The starting design was a helical minibinder of 74 residues, set against an antibiotic biosynthesis monooxygenase from Rhodobacterales. No assay was performed, and every structure and effect on binding described here came from computation.

Target sequence: MYVVTVSLTAVAGRAAELRAVLAENAARSVADEPGCRRFDVCETEGAPGRFFLYELYDDRAAFDSHLATPHYAVFRDRSAALVQDKEVQTHVLDPR

Starting binder: SRRARRRARLEELAERLKAARSTREQAALVEEAREAGLLSDEQKARLVAAVRRDGPDRFEAMGLTPDKLEEIIR

This is the structural model for those sequences.
């Protein structure tokens, strides 16, 4: 399986808006993408506006498909002004 | 040639943008390219906007090329 982890820092004062946009993208990803197994949105305790995403896909192609979905495009467009910084890492999960 | 040298510099920038893991790192690469004379201020602004929109995950996935970079900045 293929894991994507994302760290995001919201623009000051925009954390609630970013949370809502992240939550919608996460819900749509799990509901509408057969290759998306898990999409967790975390907010770091004691650090408002800092988010961590754990995304689990069948493989790299499933992640590429996620980036091509309409709900990702909506997320990308709406989050562009809300995110101060975004860092992405990718991992291969040991298959079972 | 001068055109070939510019293309090689754009190819190097595309590879570094794909390898970068954060939007902050990508923005720094774009500014470095502007300071080195590869990009005008207007071309930098267009590429920074694309970095904010597409970020590290999208540039890697779409296989950013020198041709695509030219399209973004023109």
């Amino acid at each position: 399986m293929y894991v994507v982890t994302v760290s995001l820092t919201a623009v000051a004062g925009r954390a609630a808006e970013l949370r809502a946009v992240l939550a919608e993208n996460a819900a749509r990803s799990v509901a509408d993408e057969p290759g998306c197994r898990r999409f967790d949105v975390c907010e770091t305790e004691g650090a408002p506006g800092r988010f961590f995403l754990y995304e689990l896909y069948d493989d790299r192609a499933a992640f590429d498909s996620h980036l091509a979905t309409p709900h990702y495009a909506v997320f990308r467009d709406r989050s562009a002004a809300l995110v101060q910084d975004k860092e992405v890492q990718t991992h291969v999960l040991d298959p079972r | 040639s001068r055109r070939a040298r510019r293309r090689a510099r754009l190819e190097e920038l595309a590879e570094r943008l794909k390898a970068a893991r954060s939007t902050r790192e990508q923005a720094a690469l774009v500014e470095e390219a502007r300071e080195a004379g590869l990009l005008s201020d207007e071309q930098k602004a267009r590429l920074v906007a694309a970095v904010r929109r597409d970020g590290p995950d999208r540039f890697e996935a779409m296989g950013l090329t020198p041709d695509k970079l030219e399209e973004i900045i023109r």

The binder met the target in two places. The loop entering its second helix lay along a target strand, with backbone hydrogen bonds from binder Arg21 to target Val88 and from binder Thr23 to target Lys86. Beside them, binder Arg24 formed a salt bridge with target Asp85. The binder's fourth helix and the loop before it faced the same strand and the helical surface bearing target Leu67, Tyr72 and Arg76. All substitutions were made in the binder, and the starting design served as the first lead.

## Variant 1: T23Y, D57E

Thr23 had hydrogen-bonded to target Asp85 and Lys86. Asp57 had hydrogen-bonded to target Tyr72, paired with Lys86 and packed against Val88. With an aromatic ring at the first position and a longer acid at the second, the complex was predicted to form about as readily as before. No reliable pose emerged to explain this, and the lead was retained.

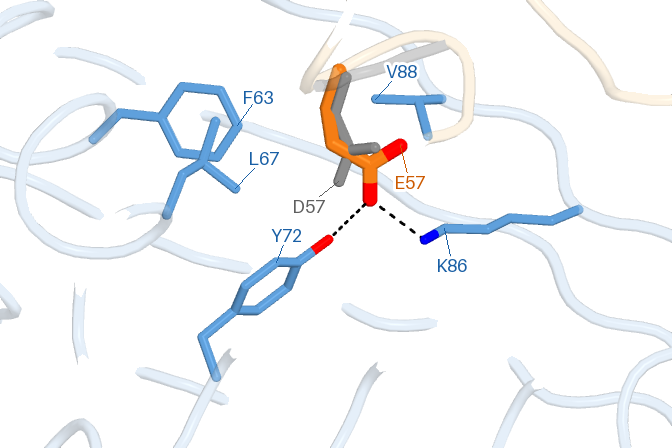
D57E is shown with target Phe63, Leu67, Tyr72, Lys86 and Val88, the old side chain gray, the new one orange and target residues blue. The close-ups each come from a single predicted structure, whose polar contacts are dashed; the text counts only contacts that most of the models share.

## Variant 2: R21K, P56Y, A61K

Arg21 and Pro56 had both met target Val88, while Ala61 had only grazed target Asp64 and Leu67. Predicted binding was diminished by the three substitutions. The variant could not be placed with confidence, so the loss could not be traced to any one of them.

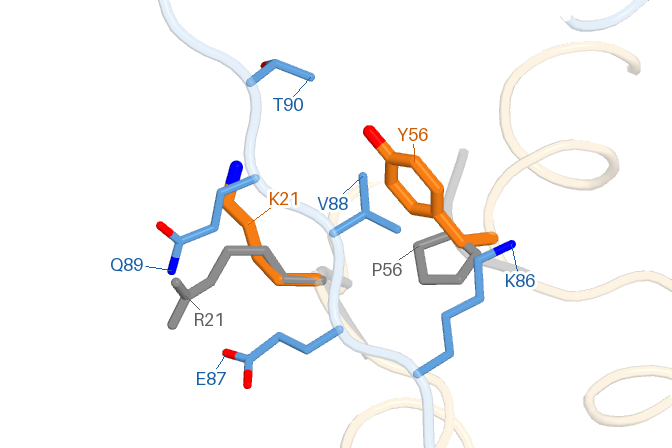
R21K and P56Y are shown against the target stretch from Lys86 to Thr90.

## Variant 3: R21S, P56D, R58M

The two Val88 contacts changed again, along with Arg58, which had hydrogen-bonded to the backbone of target Leu67 and lain near the like charge of Arg76. For modelled binding, the combination was detrimental. Its pose was uncertain, but an aspartate would plausibly be a poor neighbor for a nonpolar valine.

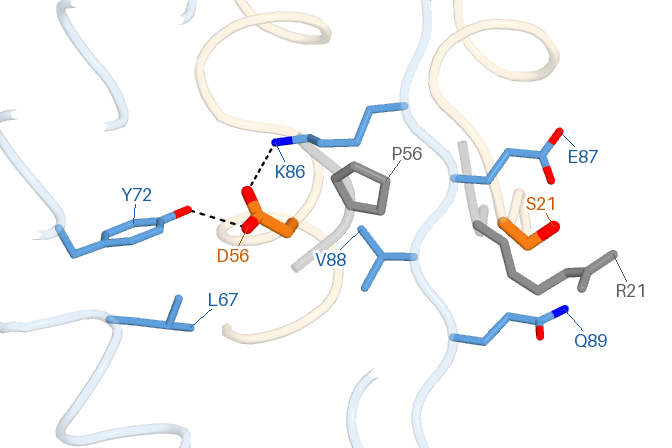
P56D and R21S appear with target Leu67, Tyr72, Lys86 and Val88.

## Variant 4: V48I, D57G, E60K

Val48 had made no lasting target contact, Asp57 had engaged target Tyr72 and Lys86, and Glu60 had brushed target Arg60. With these substitutions, the target was expected to be held more weakly. No dependable pose was found. Glycine could not supply the salt bridge to Lys86, and the new lysine may have repelled Arg60.

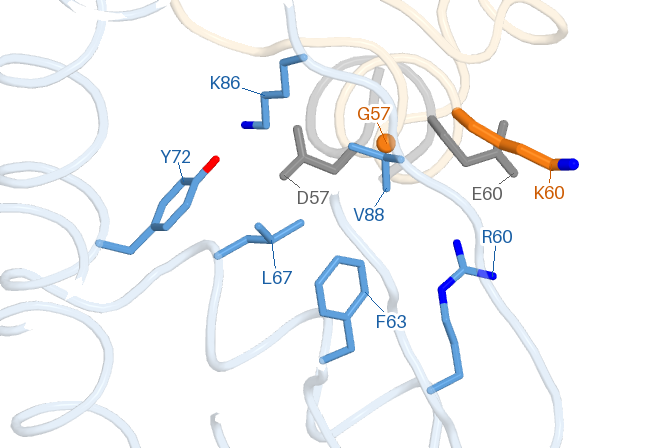
D57G and E60K appear with target Arg60, Tyr72, Lys86 and Val88.

## Variant 5: R53F, D57R

Arg53 had packed against target Arg76, and Asp57 had balanced the charge of target Lys86. When both substitutions entered the current lead, predicted binding declined. The geometry was unresolved, though turning a salt bridge into two adjacent positive charges was a likely contributor.

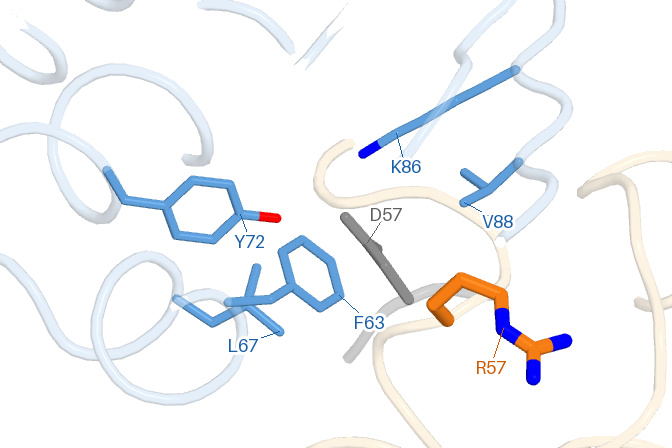
D57R, laid onto the earlier design's pose, is shown with target Tyr72, Lys86 and Val88.

## Variant 6: S22E, A61E

Ser22 had rested against target Glu87, and Ala61 had lain at the fringe of the interface, near target Asp64 and Leu67. Computed affinity after these substitutions stood about level with that of the current lead. Acids beside acids might have been expected to cost something, and no trustworthy pose showed why they did not. The starting design remained the lead.

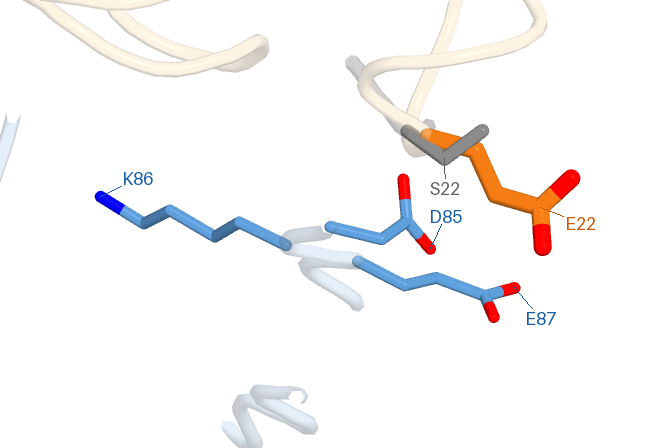
S22E, laid onto the earlier design's pose, is shown with target Asp85, Lys86 and Glu87.

## Variant 7: S22R, T23Y

Ser22 had touched target Glu87, while Thr23 had made hydrogen bonds to target Asp85 and Lys86. With both replaced, the complex was predicted to form more readily, and the variant became the current lead.

Arg22 packed against Asp85 and Glu87 and formed a salt bridge with Asp85. Tyr23 gave up the threonine's side-chain hydrogen bonds but kept the backbone bond to Lys86. Elsewhere, binder Arg21 packed on target Val88, while binder Asp54 paired with target Arg76 and binder Asp57 packed on Tyr72. Alternate residues of a strand point the same way, so Asp85 and Glu87 offered an acidic face that probably suited arginine, although neither substitution was tried alone.

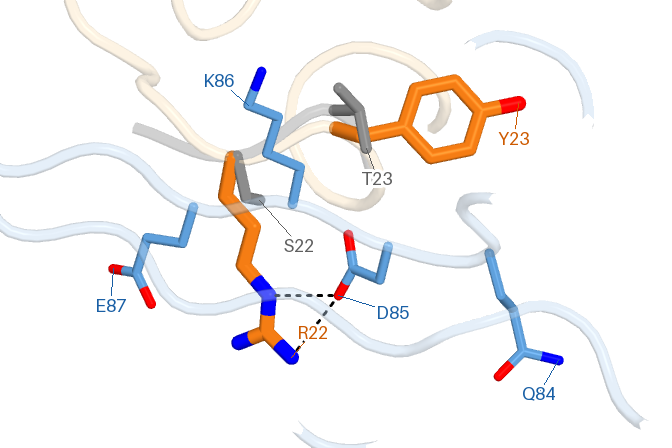
T23Y and S22R are shown against the target stretch from Gln84 to Glu87.

## Variant 8: P56W, D57E, T65D

In the current lead, Pro56 had only skimmed target Lys86 and Val88, Asp57 had engaged target Tyr72 and Lys86, and Thr65 had made no steady contact. Predicted binding was enhanced by these substitutions, and all three were carried forward.

Trp56 packed against target Val88 and Thr90. Glu57 preserved the hydrogen bond to Tyr72 and the salt bridge to Lys86, while also reaching target Phe63 and Leu67. Asp65 remained out of contact, and binder Arg21 gained a hydrogen bond to the Val88 backbone. The broad indole and glutamate's extra methylene probably covered more nonpolar surface without sacrificing the charge pair, but their shares could not be separated.

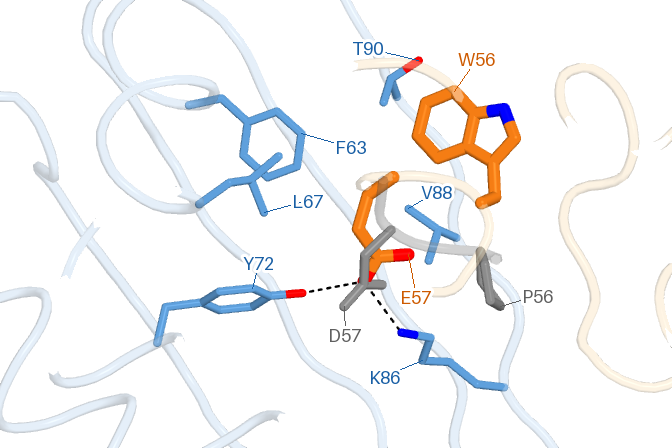
D57E and P56W appear with target Phe63, Leu67, Tyr72, Lys86, Val88 and Thr90.

## Variant 9: E35R, R53K, R58Y

Glu35 had no regular partner on the target. Arg53 had packed on target Arg76, and Arg58 had packed on target Tyr72, close to the positive charge of Arg76. For modelled binding, these substitutions were strongly detrimental. Without a credible pose, the cause remained unclear.

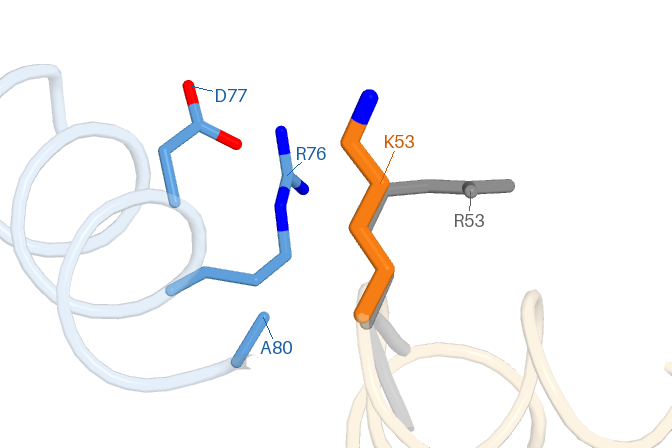
R53K is shown with target Arg76, Asp77 and Ala80.

## Variant 10: R21K, R22L, D54T

Arg21 had hydrogen-bonded to and packed on target Val88, Arg22 had by now bridged both target Asp85 and Glu87, and Asp54 had lightly touched target Tyr72 and Arg76. The variant was expected to hold the target far more weakly. No pose was settled, but leucine's inability to pair with either acid may have contributed.

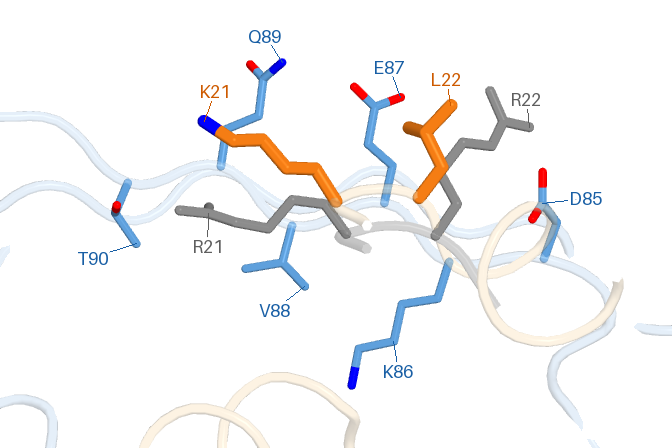
R21K and R22L are shown along the target stretch from Asp85 to Thr90.

## Variant 11: R53K, R58Y

The arginines lying against target Arg76 and Tyr72 were replaced as in variant 9, this time leaving Glu35 intact. When the pair was introduced into the current lead, predicted binding declined steeply. No reliable pose explained it, but E35R was evidently not needed for such a loss.

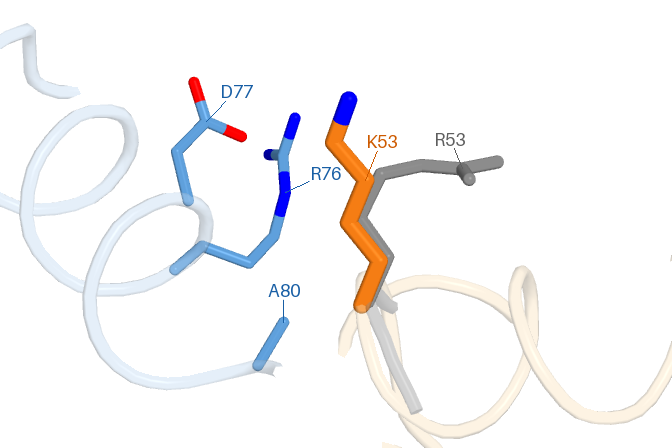
R53K appears beside target Arg76, Asp77 and Ala80.

## Variant 12: R22I, R53H, E60Q

Arg22 had paired with target Asp85 and Glu87, Arg53 had lain against target Arg76, and Glu60 had formed a salt bridge with target Arg60. Computed affinity after the substitutions stood far below that of the current lead. The placement was uncertain, though removing charge partners at both ends of the site was a plausible cause.

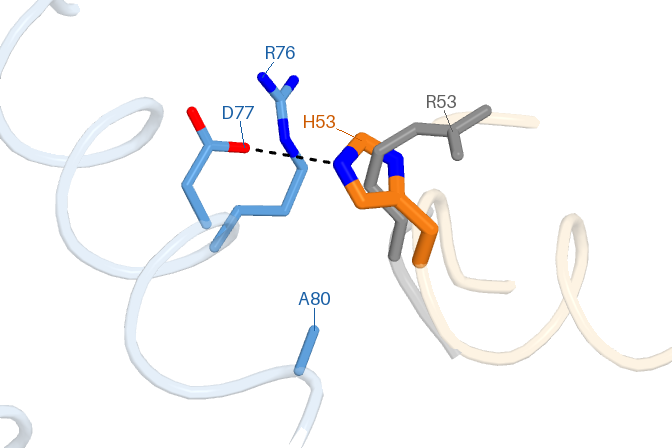
R53H is shown with target Arg76, Asp77 and Ala80.

## Variant 13: R21K, Y23W

Arg21 had held target Val88, and Tyr23 had come to pack against target Val83, Asp85 and Lys86, besides bonding to the Lys86 backbone. With these substitutions, the complex was predicted to form much less readily. No convincing pose resulted. Charge and aromatic character were both conserved, which suggested that shape or hydrogen bonding mattered at one position or both.

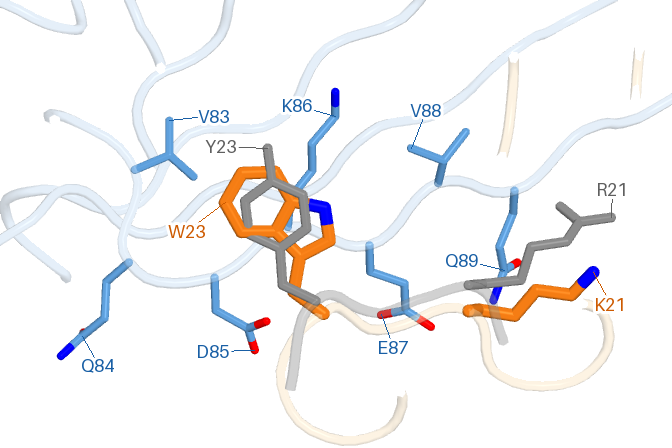
Y23W and R21K are shown along the target stretch from Val83 to Gln89.

## Variant 14: R22D, R53K, R58K

Arg22 had paired with target Asp85 and Glu87, while Arg53 and Arg58 had packed on target Arg76 and Tyr72, respectively. Predicted binding was greatly diminished by the substitutions. The pose was indeterminate. Aspartate would forfeit the salt bridges of Arg22, a possible cause, though the two lysines could not be excluded.

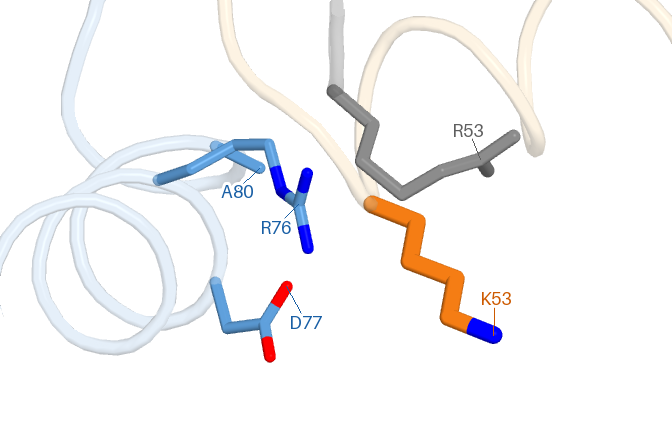
R53K, laid onto the earlier design's pose, is shown with target Arg76, Asp77 and Ala80.

## Variant 15: R22S, Y23W, E57G

Arg22 and Tyr23 had covered the target strand around Asp85, and Glu57 had contacted target Phe63, Leu67, Tyr72 and Lys86. For modelled binding, the set was severely detrimental. No firm pose was obtained, but serine and glycine would have stripped salt bridges from both contact patches at once.

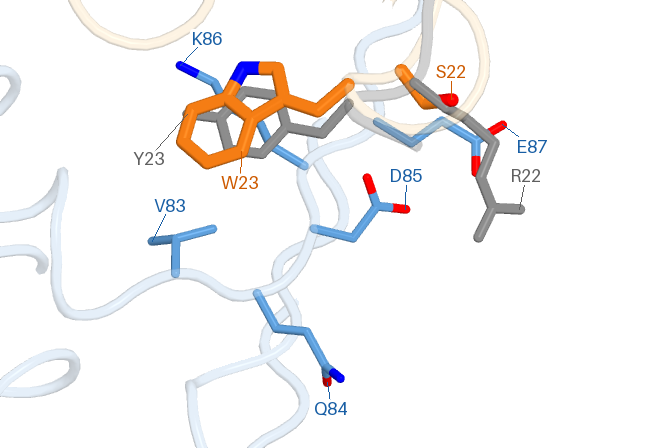
Y23W and R22S are shown against the target stretch from Val83 to Glu87.

## Variant 16: Y23E, R24H, R53D

Tyr23 had packed on target Val83, Asp85 and Lys86, Arg24 had paired with Asp85, and Arg53 had leaned on target Arg76. After these substitutions, the target was expected to be held far more weakly. The arrangement stayed unresolved. Adding an acid near Asp85 while exchanging its arginine partner for a largely neutral histidine probably spoiled the local charge match.

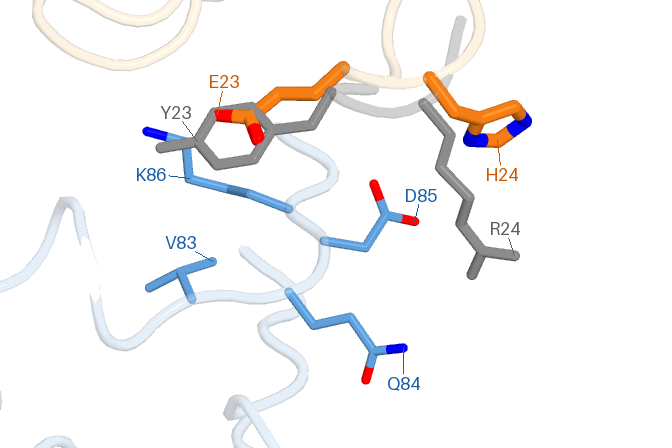
Y23E and R24H appear with target Val83, Gln84, Asp85 and Lys86.

## Variant 17: R21N, R24H, E57T

The three original residues had engaged target Val88, Asp85 and Lys86, respectively, the last two through salt bridges. When the substitutions were introduced into the current lead, predicted binding fell sharply. No secure pose emerged, but shorter, mostly uncharged side chains were unlikely to sustain those pairings.

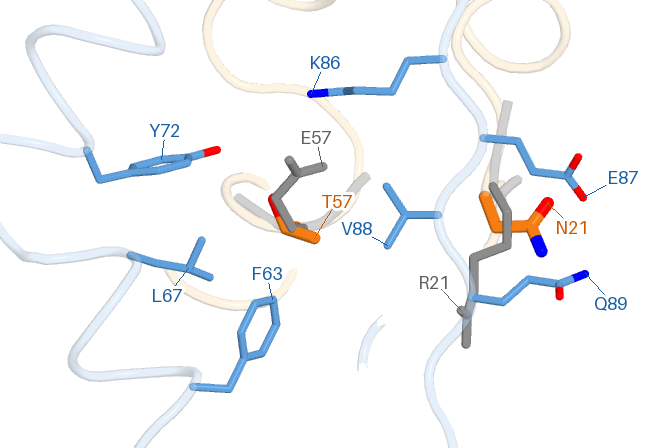
E57T and R21N appear with target Leu67, Tyr72, Lys86 and Val88.

## Variant 18: Y23F, D54N, E57T

Tyr23 had lain across target Val83, Asp85 and Lys86, Asp54 had grazed target Tyr72 and Arg76, and Glu57 had bonded to Tyr72 and Lys86. Computed affinity stood far below that of the current lead. The pose was again doubtful. Losing two acids near Lys86 and Arg76 could account for the result, so it did not establish a need for the tyrosine hydroxyl.

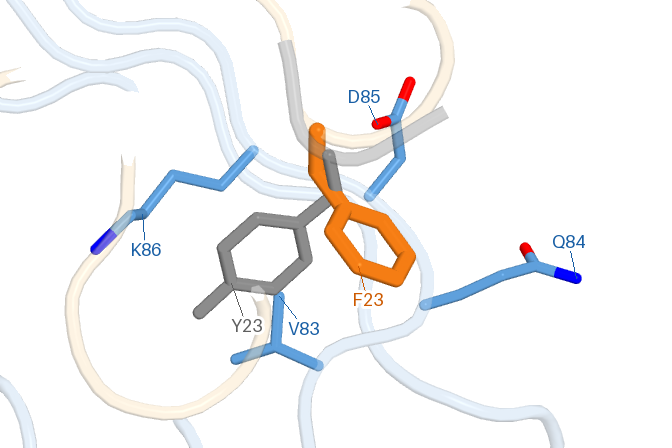
Y23F is shown with target Val83, Gln84, Asp85 and Lys86.

## Variant 19: A27L, R53K, R58Y

Ala27, in the binder's second helix, had made no steady target contact. Arg53 had packed on target Arg76, and Arg58 had rested on target Tyr72 near that same arginine. With all three substituted, the complex was predicted to form far more readily, and the variant became the current lead.

Lys53 and Tyr58 both packed on Arg76, the tyrosine replacing a like charge with a ring suited to lying against a cation. Binder Asp54 now packed on and hydrogen-bonded to target Tyr72 and made a backbone hydrogen bond to Lys86. Binder Glu57 lost its bond to Tyr72, and binder Arg21 lost its side-chain contacts with Val88.

Variant 11 had differed only in lacking A27L, so leucine made the difference in this background. Since Leu27 had no steady target contact, the interface did not explain its effect. It may have improved the binder's internal packing and so positioned the two patches.

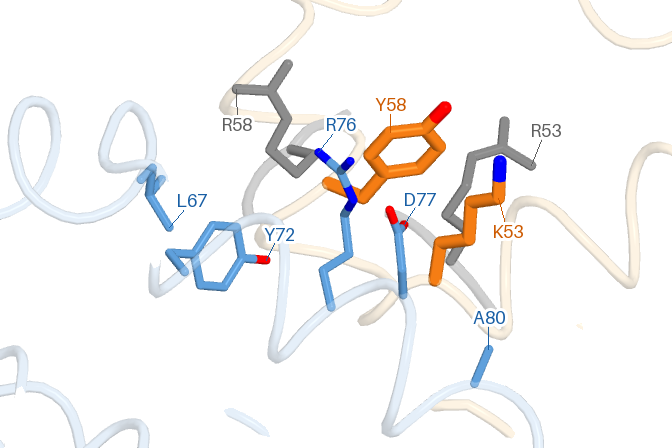
R58Y and R53K appear with target Leu67, Tyr72, Arg76, Asp77 and Ala80.

## What the predictions favored

Variant 19 was the best design overall, with a confidently modelled interface and predicted binding far above that of the start. It carried S22R, T23Y, A27L, R53K, P56W, D57E, R58Y and T65D.

Final binder: SRRARRRARLEELAERLKAARRYREQLALVEEAREAGLLSDEQKARLVAAVRKDGWEYFEAMGLDPDKLEEIIR

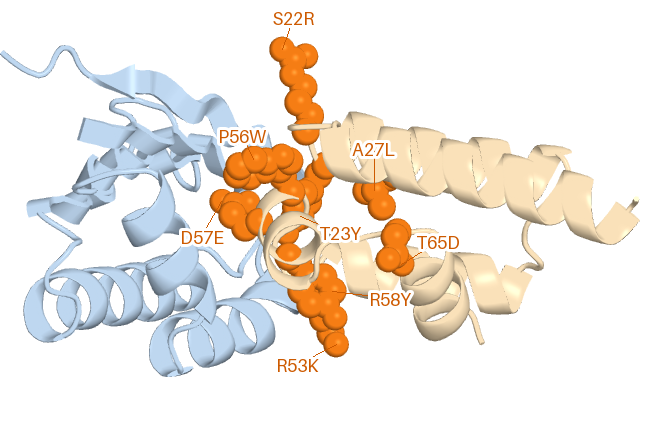
The final complex is shown with the target pale blue, the binder pale orange and side chains that differ from the start as orange spheres.

Along the target strand, the predictions favored backbone pairing of binder Arg21 and Tyr23 with Val88 and Lys86. Arginines at binder positions 22 and 24 answered target Glu87 and Asp85, tyrosine at 23 covered target Val83, and Arg21 also bonded to target Thr90.

In the second patch, they favored a large aromatic residue at binder position 56, against target Phe63, Val88 and Thr90. Acids at 54 and 57 paired with target Lys86, the longer Glu57 also reaching Leu67, and an acid at 60 met target Arg60. Lys53 and Tyr58 suited target Arg76, but were favored only with Leu27 present.

The changes to avoid, inferred from variants with several substitutions and uncertain poses, were loss of the acid at 57, removal of the arginines at 21, 22 or 24, and replacement of Tyr23, even by another aromatic residue. The modelled target favored a binder that was positive along its acidic strand face, negative around Lys86 and aromatic over the adjoining nonpolar surface.